Interviewer: What surface does this nanobody cover?

Designer: Mainly an exposed helix and its surroundings on nucleoside 2-deoxyribosyltransferase from the Terrabacteria group. All structures and outcomes here are computed predictions, untested by experiment.

Interviewer: The target is: MTRVFLSIKYHADERNRARIEAILSALEQNGFTAICIVRDVEQWGRIQFDANELMAHTFAAIDASDLVIVDLTEKGVGVGIEAGYAHAKRIPIVTLAQRGADISTTLQGISRDVIFYNEPGDLALLFAEMKGIKRRESKH

The starting nanobody is: QLQLVESGGGLVQAGGSLRLSCTASGSASSMGWFRQGPGKEREFVAVINLRTGDTYYVDSVKGRFTISRDNAKNTLYLQMNSLKSEDTAVYYCAASIKNNNGLIYWGKGTRVTVSS

The two are predicted to dock like this:
Amino acid sequence: MTRVFLSIKYHADERNRARIEAILSALEQNGFTAICIVRDVEQWGRIQFDANELMAHTFAAIDASDLVIVDLTEKGVGVGIEAGYAHAKRIPIVTLAQRGADISTTLQGISRDVIFYNEPGDLALLFAEMKGIKRRESKH
Amino acid sequence: QLQLVESGGGLVQAGGSLRLSCTASGSASSMGWFRQGPGKEREFVAVINLRTGDTYYVDSVKGRFTISRDNAKNTLYLQMNSLKSEDTAVYYCAASIKNNNGLIYWGKGTRVTVSS
């Protein structure tokens, strides 16, 4: 089963929670095992971590993943760090954004694909095409 | 450019069955069914990857609905069994083409009404 890390901007007031949940639901409906730090590690603020502990959890989750999905509808420093880490680890990256969002050429340059969507629920159709993406193995 | 035409909707009593059809004007990479109930947002129902044959369903329809295809006719089906009043919705056929920047093609929809 393909393990997917969702990298997406976090808001302490949870104003994008519905978007996060819709993307995760679309992944899980397509048979992916999805992890998102805010949902699964911080549990929407119920569990608080020091910054260094949070980043250790984040990198461990990425290390355990076969694919990283980056939603760039909203840009953020954390999203960029997570994408850079995944790229360095040779984990494939797919970038998503709501249609109309201004997306980074830096992220486009390290992404296997860029997908624009109108509504996050529509991603269930688009994610059906992502089965079979494999993590690159290290070689000498 | 890709056109989708649904048919097969109608009025049915709870516990009954209907089969929806969707004919596409050309080839697609994936096709699926979405639905929009009264006062609700559109929701995912089922999808099939047309290259691999893999299918996925929303939990509320698993075991009751079956998505299938006839590639020779570019036709997608949704067999709906054991229908419940909460299945009442307009059902939309949707299709995507690989590497088309996330564009989704939508049919006009077909209405399904499940009466108690």

Numbering runs sequentially along each chain, not by an antibody scheme. In the binder's CDR3 loop, N99 grazes target D113. What does N99→D do?

Designer: Predicted affinity is about unchanged, so the start remains the running best. The aspartate finds no lasting contact, suggesting that asparagine contributes little.

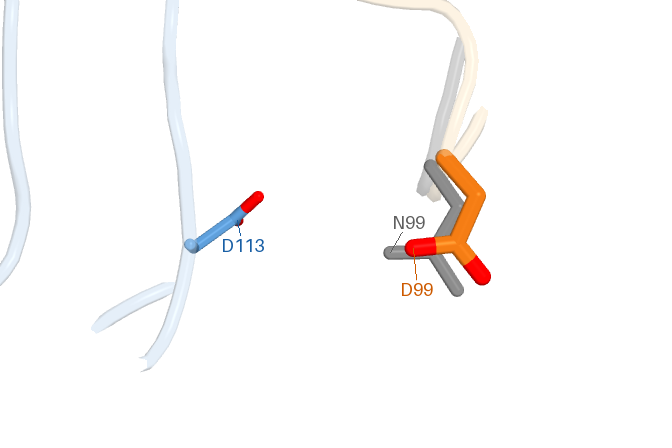
N99→D near D113, with the old side chain gray, the new one orange and target residues blue. These views use one predicted model apiece and draw its polar contacts as dashes; the description keeps to bonds found in a majority of the models.

Interviewer: In CDR1, S30 skims target L125, A128 and E129, while CDR3's S96 rests on L125. What about S30→N with S96→Y?

Designer: The calculation disfavors the pair. The asparagine hydrogen-bonds to target E129 and the L125 backbone, and the tyrosine reaches L126, so the contacts don't explain the loss.

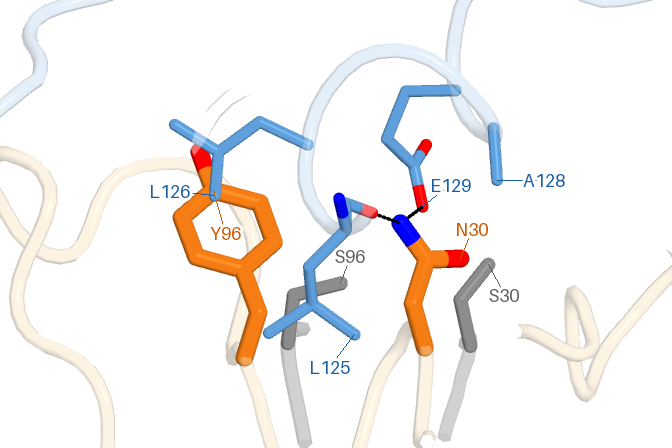
S30→N and S96→Y with target L125, L126, A128 and E129.

Interviewer: Binder G32 and K98 brush target L125 and E129 respectively, and CDR2's N49 hydrogen-bonds to the target's A128 backbone. And G32→L, N49→L and K98→Q together?

Designer: Predicted affinity falls sharply, with no reliable binding arrangement. Leucine cannot make N49's hydrogen bond and may crowd position 32, but neither effect is isolated.

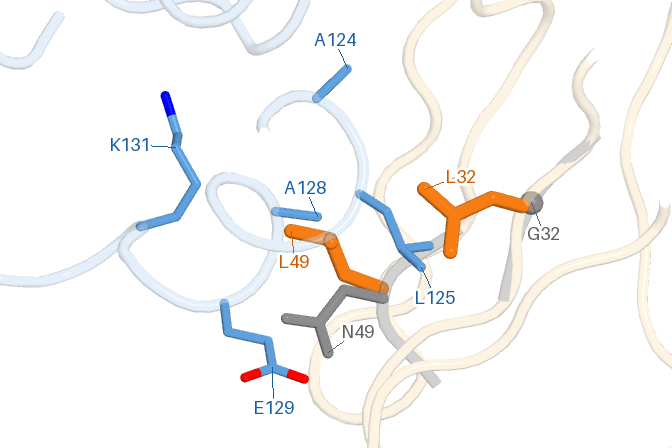
N49→L and G32→L laid onto the earlier pose, near target L125 and A128.

Interviewer: Binder A94 lightly touches target L125, S96 packs against it, and N101 has a backbone hydrogen bond to target R99. How do A94→L, S96→N and N101→D fare?

Designer: This candidate is strongly disfavored by the calculation and cannot be placed confidently. Crowding around target L125 is one possible cause.

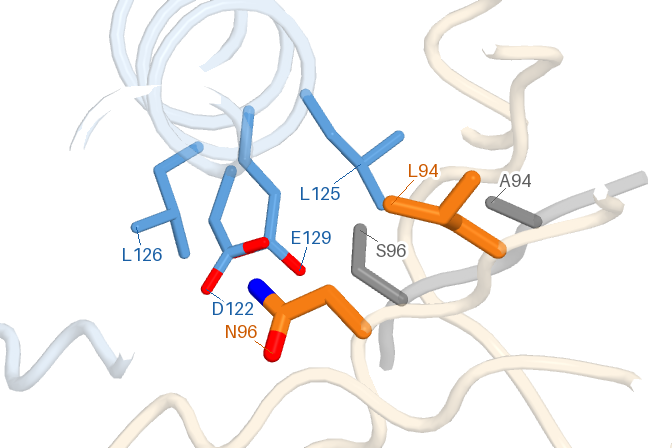
S96→N and A94→L with target D122, L125, L126 and E129.

Interviewer: Suppose the only substitution is N101→G, at that CDR3 residue bonded to target R99?

Designer: Predicted affinity rises, making this the running best. G101 forms a backbone-to-backbone hydrogen bond with F116 on a target strand. Glycine's flexibility probably lets the loop align there.

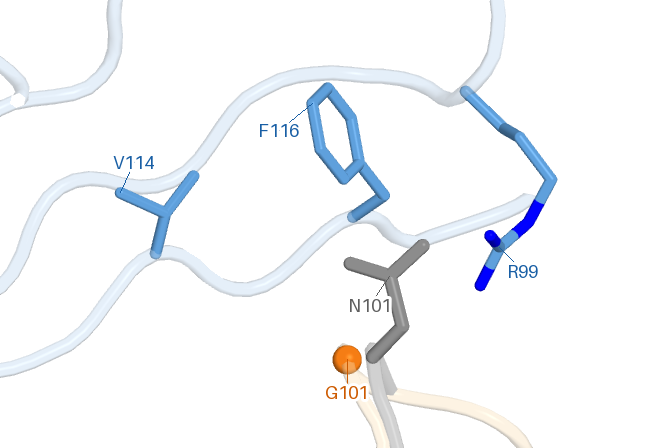
N101→G with target R99, V114 and F116.

Interviewer: What about S30→F, where the binder's serine just reaches target L125, A128 and E129?

Designer: There is a large decrease in predicted affinity, and no dependable pose. The ring may be too big to fit against the helix.

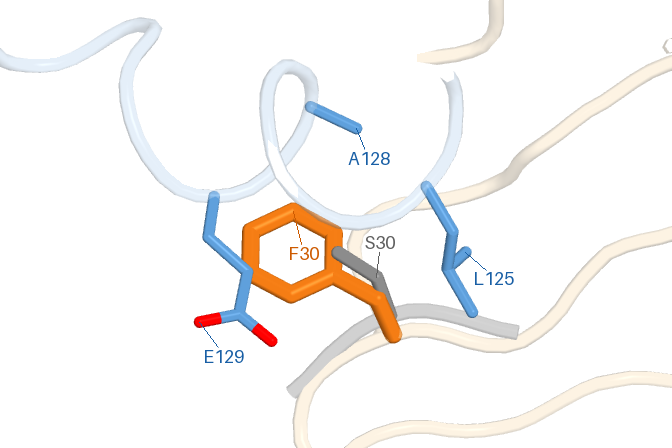
S30→F with target L125, A128 and E129.

Interviewer: CDR3's G102 makes faint contact with target R99, I115, F116 and L126. What follows from G102→F?

Designer: The calculation heavily disfavors it. No convincing complex emerges, perhaps because the loop needs glycine's small size or flexibility.

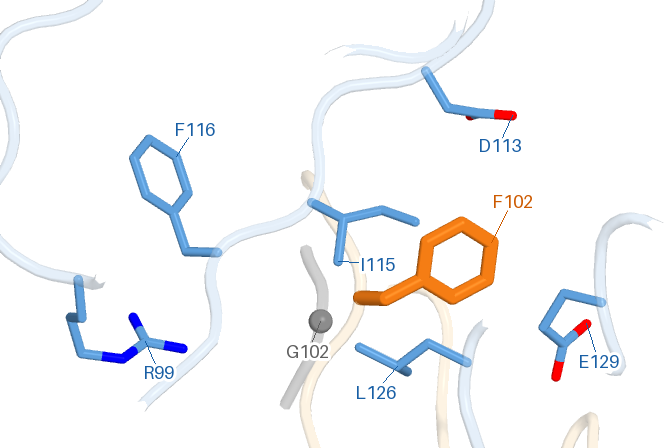
G102→F near target R99, I115, F116 and L126.

Interviewer: And A94→W, at the base of CDR3, where alanine grazes target L125?

Designer: Predicted affinity falls steeply, and the placement becomes uncertain. Tryptophan probably overfills the space, since a light contact need not mean spare room.

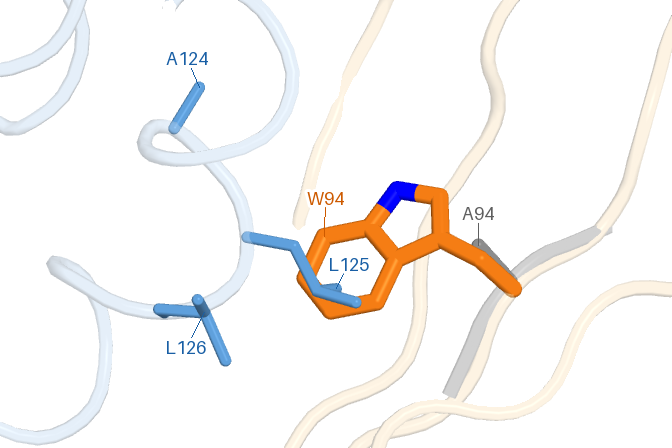
A94→W laid onto the earlier pose, with target A124, L125 and L126.

Interviewer: Binder Y56, just past CDR2, lies against target Q29 and N30 and hydrogen-bonds to the latter's backbone. Binder L103 brushes target R99. What of Y56→H with L103→I?

Designer: The pair is favored by the calculation and carried forward. Both new residues keep their predecessors' contacts, which leaves the gain unexplained and neither substitution with individual credit.

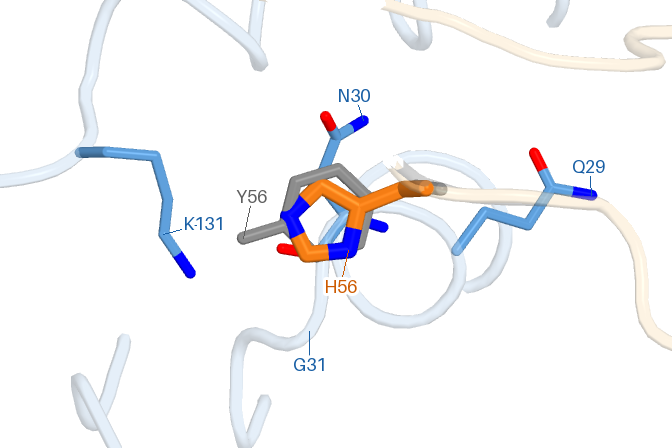
Y56→H with target Q29, N30, G31 and K131.

Interviewer: Binder S30 skims the helix, CDR2's R51 has no steady partner, and N99 grazes target D113 and E129. How about S30→A, R51→D and N99→H?

Designer: Predicted affinity increases, and all three join the running best. H99 hydrogen-bonds to target D113, and G101 gains a backbone hydrogen bond to target R99. Binder A30 still touches only lightly, and D51 has no partner. Better anchoring of CDR3 is plausible, though the contributions aren't separated.

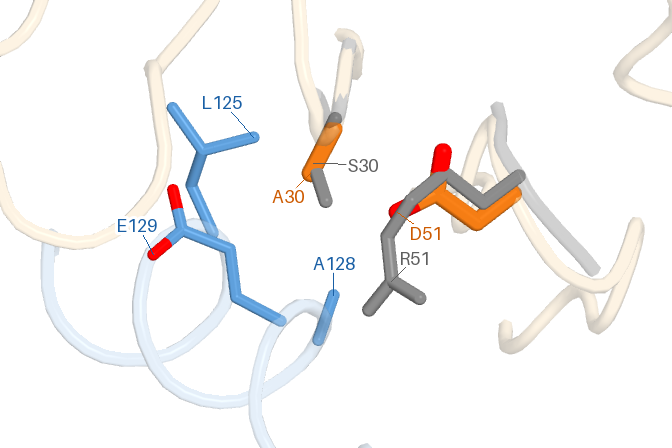
S30→A and R51→D with target L125, A128 and E129.

Interviewer: Framework residue V47 sits against target L125 and A128. What does V47→L do?

Designer: Predicted affinity decreases greatly. Leucine keeps the contact with L125 but loses A128, suggesting that the shorter, beta-branched valine fits this helix better.

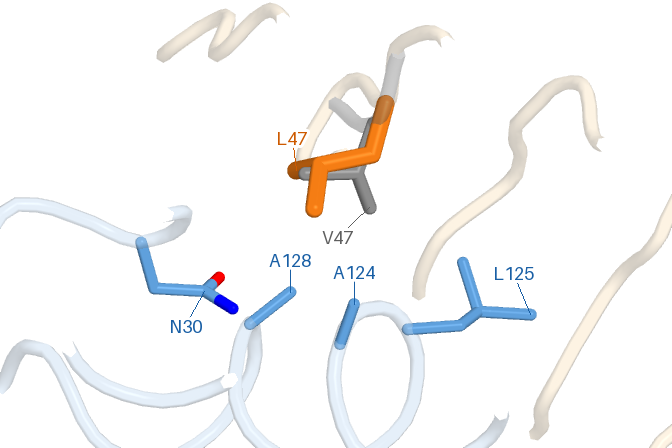
V47→L with target N30, A124, L125 and A128.

Interviewer: Binder S29 rests on target E129, H56 bonds to the backbone of target N30, and A95 brushes target L125. What happens with S29→H, H56→Q and A95→E?

Designer: They are strongly disfavored by the calculation. Binder H29 still meets E129, and K98 gains a backbone hydrogen bond to it. But Q56 lacks histidine's hydrogen bond, and the bonds from H99 to target D113 and from G101 to target R99 disappear. Those losses, or E95's charge beside a leucine, could be responsible.

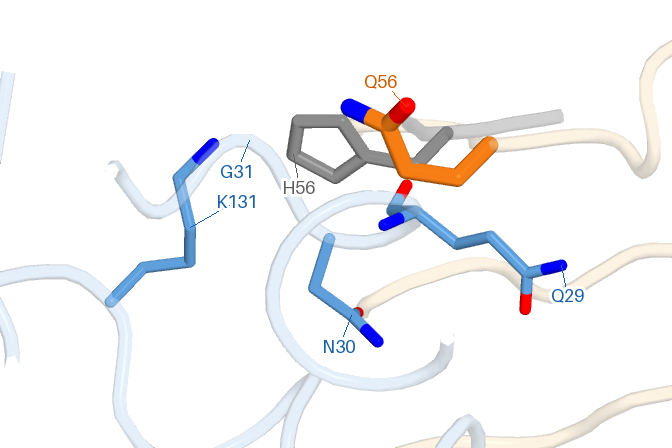
H56→Q with target Q29, N30, G31 and K131.

Interviewer: Binder G102 now has a backbone hydrogen bond to target R99. And G102→R?

Designer: Predicted affinity falls a long way. Arginine forms salt bridges with target D113 and E129 and lies against I115 and L126. However, glycine's hydrogen bond goes, H99 loses its bond to target D113, and H56 leaves target Q29. As with phenylalanine, bulk here seems to disturb the wider fit.

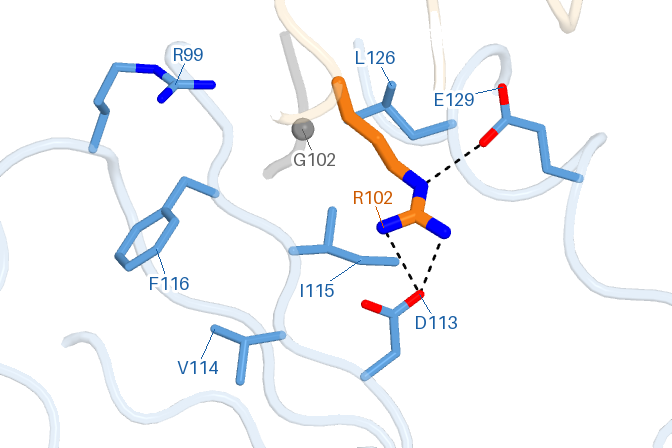
G102→R near target R99, D113, I115, L126 and E129.

Interviewer: Binder A30 lightly meets the helix, while S96 contacts target L125 and now hydrogen-bonds to E129. What about A30→F with S96→I?

Designer: The calculation disfavors this candidate by a wide margin, giving no trustworthy pose. Isoleucine lacks serine's hydroxyl, but phenylalanine at 30 might suffice, given its earlier result alone.

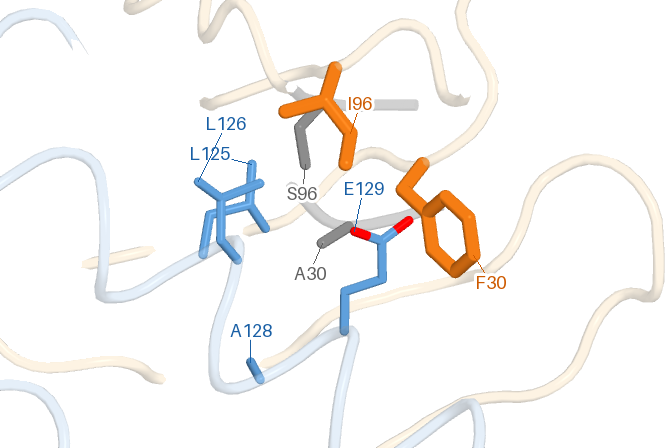
S96→I and A30→F with target L125, L126, A128 and E129.

Interviewer: Take that same serine and binder G101, whose backbone bonds to target R99 and F116. How do S96→T and G101→N compare?

Designer: Predicted affinity decreases. Threonine packs against target L125, L126 and E129 without serine's hydrogen bond, although binder S29 gains one to E129. Asparagine loses the bond to target F116, consistent with the earlier preference for glycine.

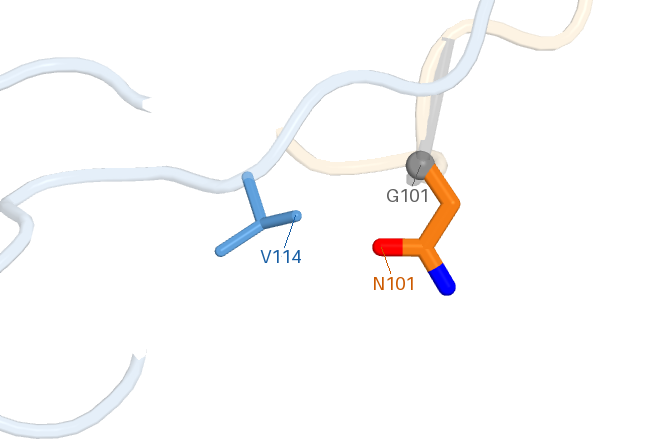
G101→N with target V114.

Interviewer: What about S96→V with H99→R, replacing the binder's hydrogen bond partners for target E129 and D113?

Designer: That pair is disfavored by the calculation. Valine meets target L125 and L126, but both hydrogen bonds vanish, and the arginine approaches target R112, which probably repels it. Binder S29 and W106 also lose their packing, and G101 its bond to target R99.

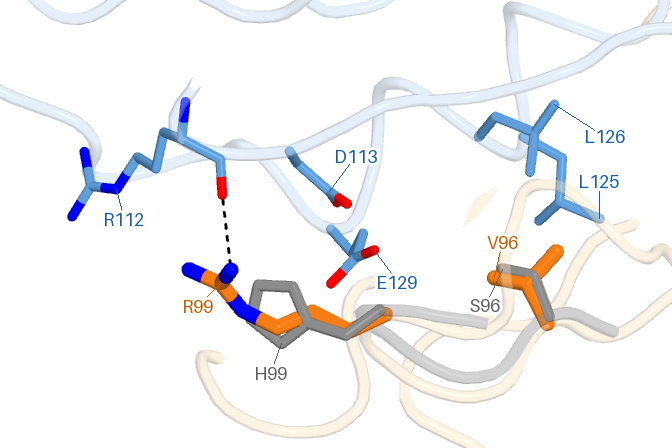
S96→V and H99→R with target R112, D113, L125, L126 and E129.

Interviewer: Binder V47 covers target L125 and A128, and CDR3's I104 lies across target D122, L125 and L126. What comes of V47→L with I104→W?

Designer: A steep fall in predicted affinity, with no reliable docking. Tryptophan may crowd the helix, but V47→L is already costly alone, so the ring's share is unknown.

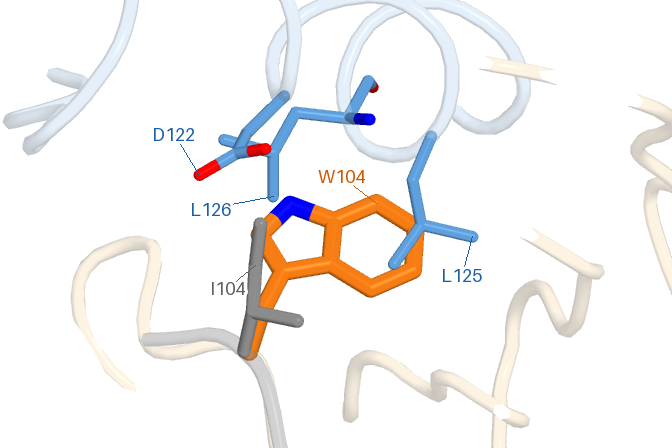
I104→W laid onto the earlier pose, with target D122, L125 and L126.

Interviewer: Which design is best overall?

Designer: The one carrying S30→A, R51→D, Y56→H, N99→H, N101→G and L103→I, with predicted affinity far above the start. Its sequence is: QLQLVESGGGLVQAGGSLRLSCTASGSASAMGWFRQGPGKEREFVAVINLDTGDTHYVDSVKGRFTISRDNAKNTLYLQMNSLKSEDTAVYYCAASIKHNGGIIYWGKGTRVTVSS

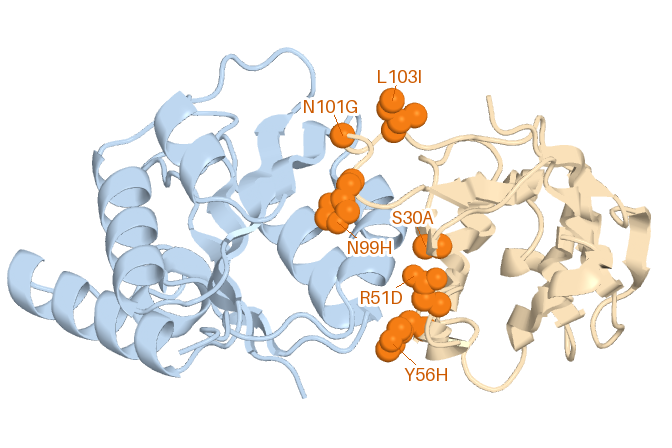
The final complex, with the target pale blue, the binder pale orange and side chains that differ from the start as orange spheres.

Interviewer: What does this target want from a binder?

Designer: The predictions favor a close hydrophobic fit around target L125, supplied by binder F34, V47 and I104. Nearby, binder R42 forms a salt bridge with target D122, and W106 rests against that aspartate. Binder F44 covers target Q29 and A124.

Around this core they favor hydrogen bonds: binder N49 and H56 to the backbones of target A128 and N30, serine at 96 to target E129, and histidine at 99 to target D113. Glycine suits binder positions 101 and 102, where the backbone itself engages target F116 and R99.

They disfavor bulky side chains at binder positions 30, 94 and 102, and even leucine at 47. Every candidate replacing S96 also fares worse, though always alongside other substitutions. On this surface, the predictions favor preserving the snug fit and its hydrogen bonds over adding contacts with larger side chains.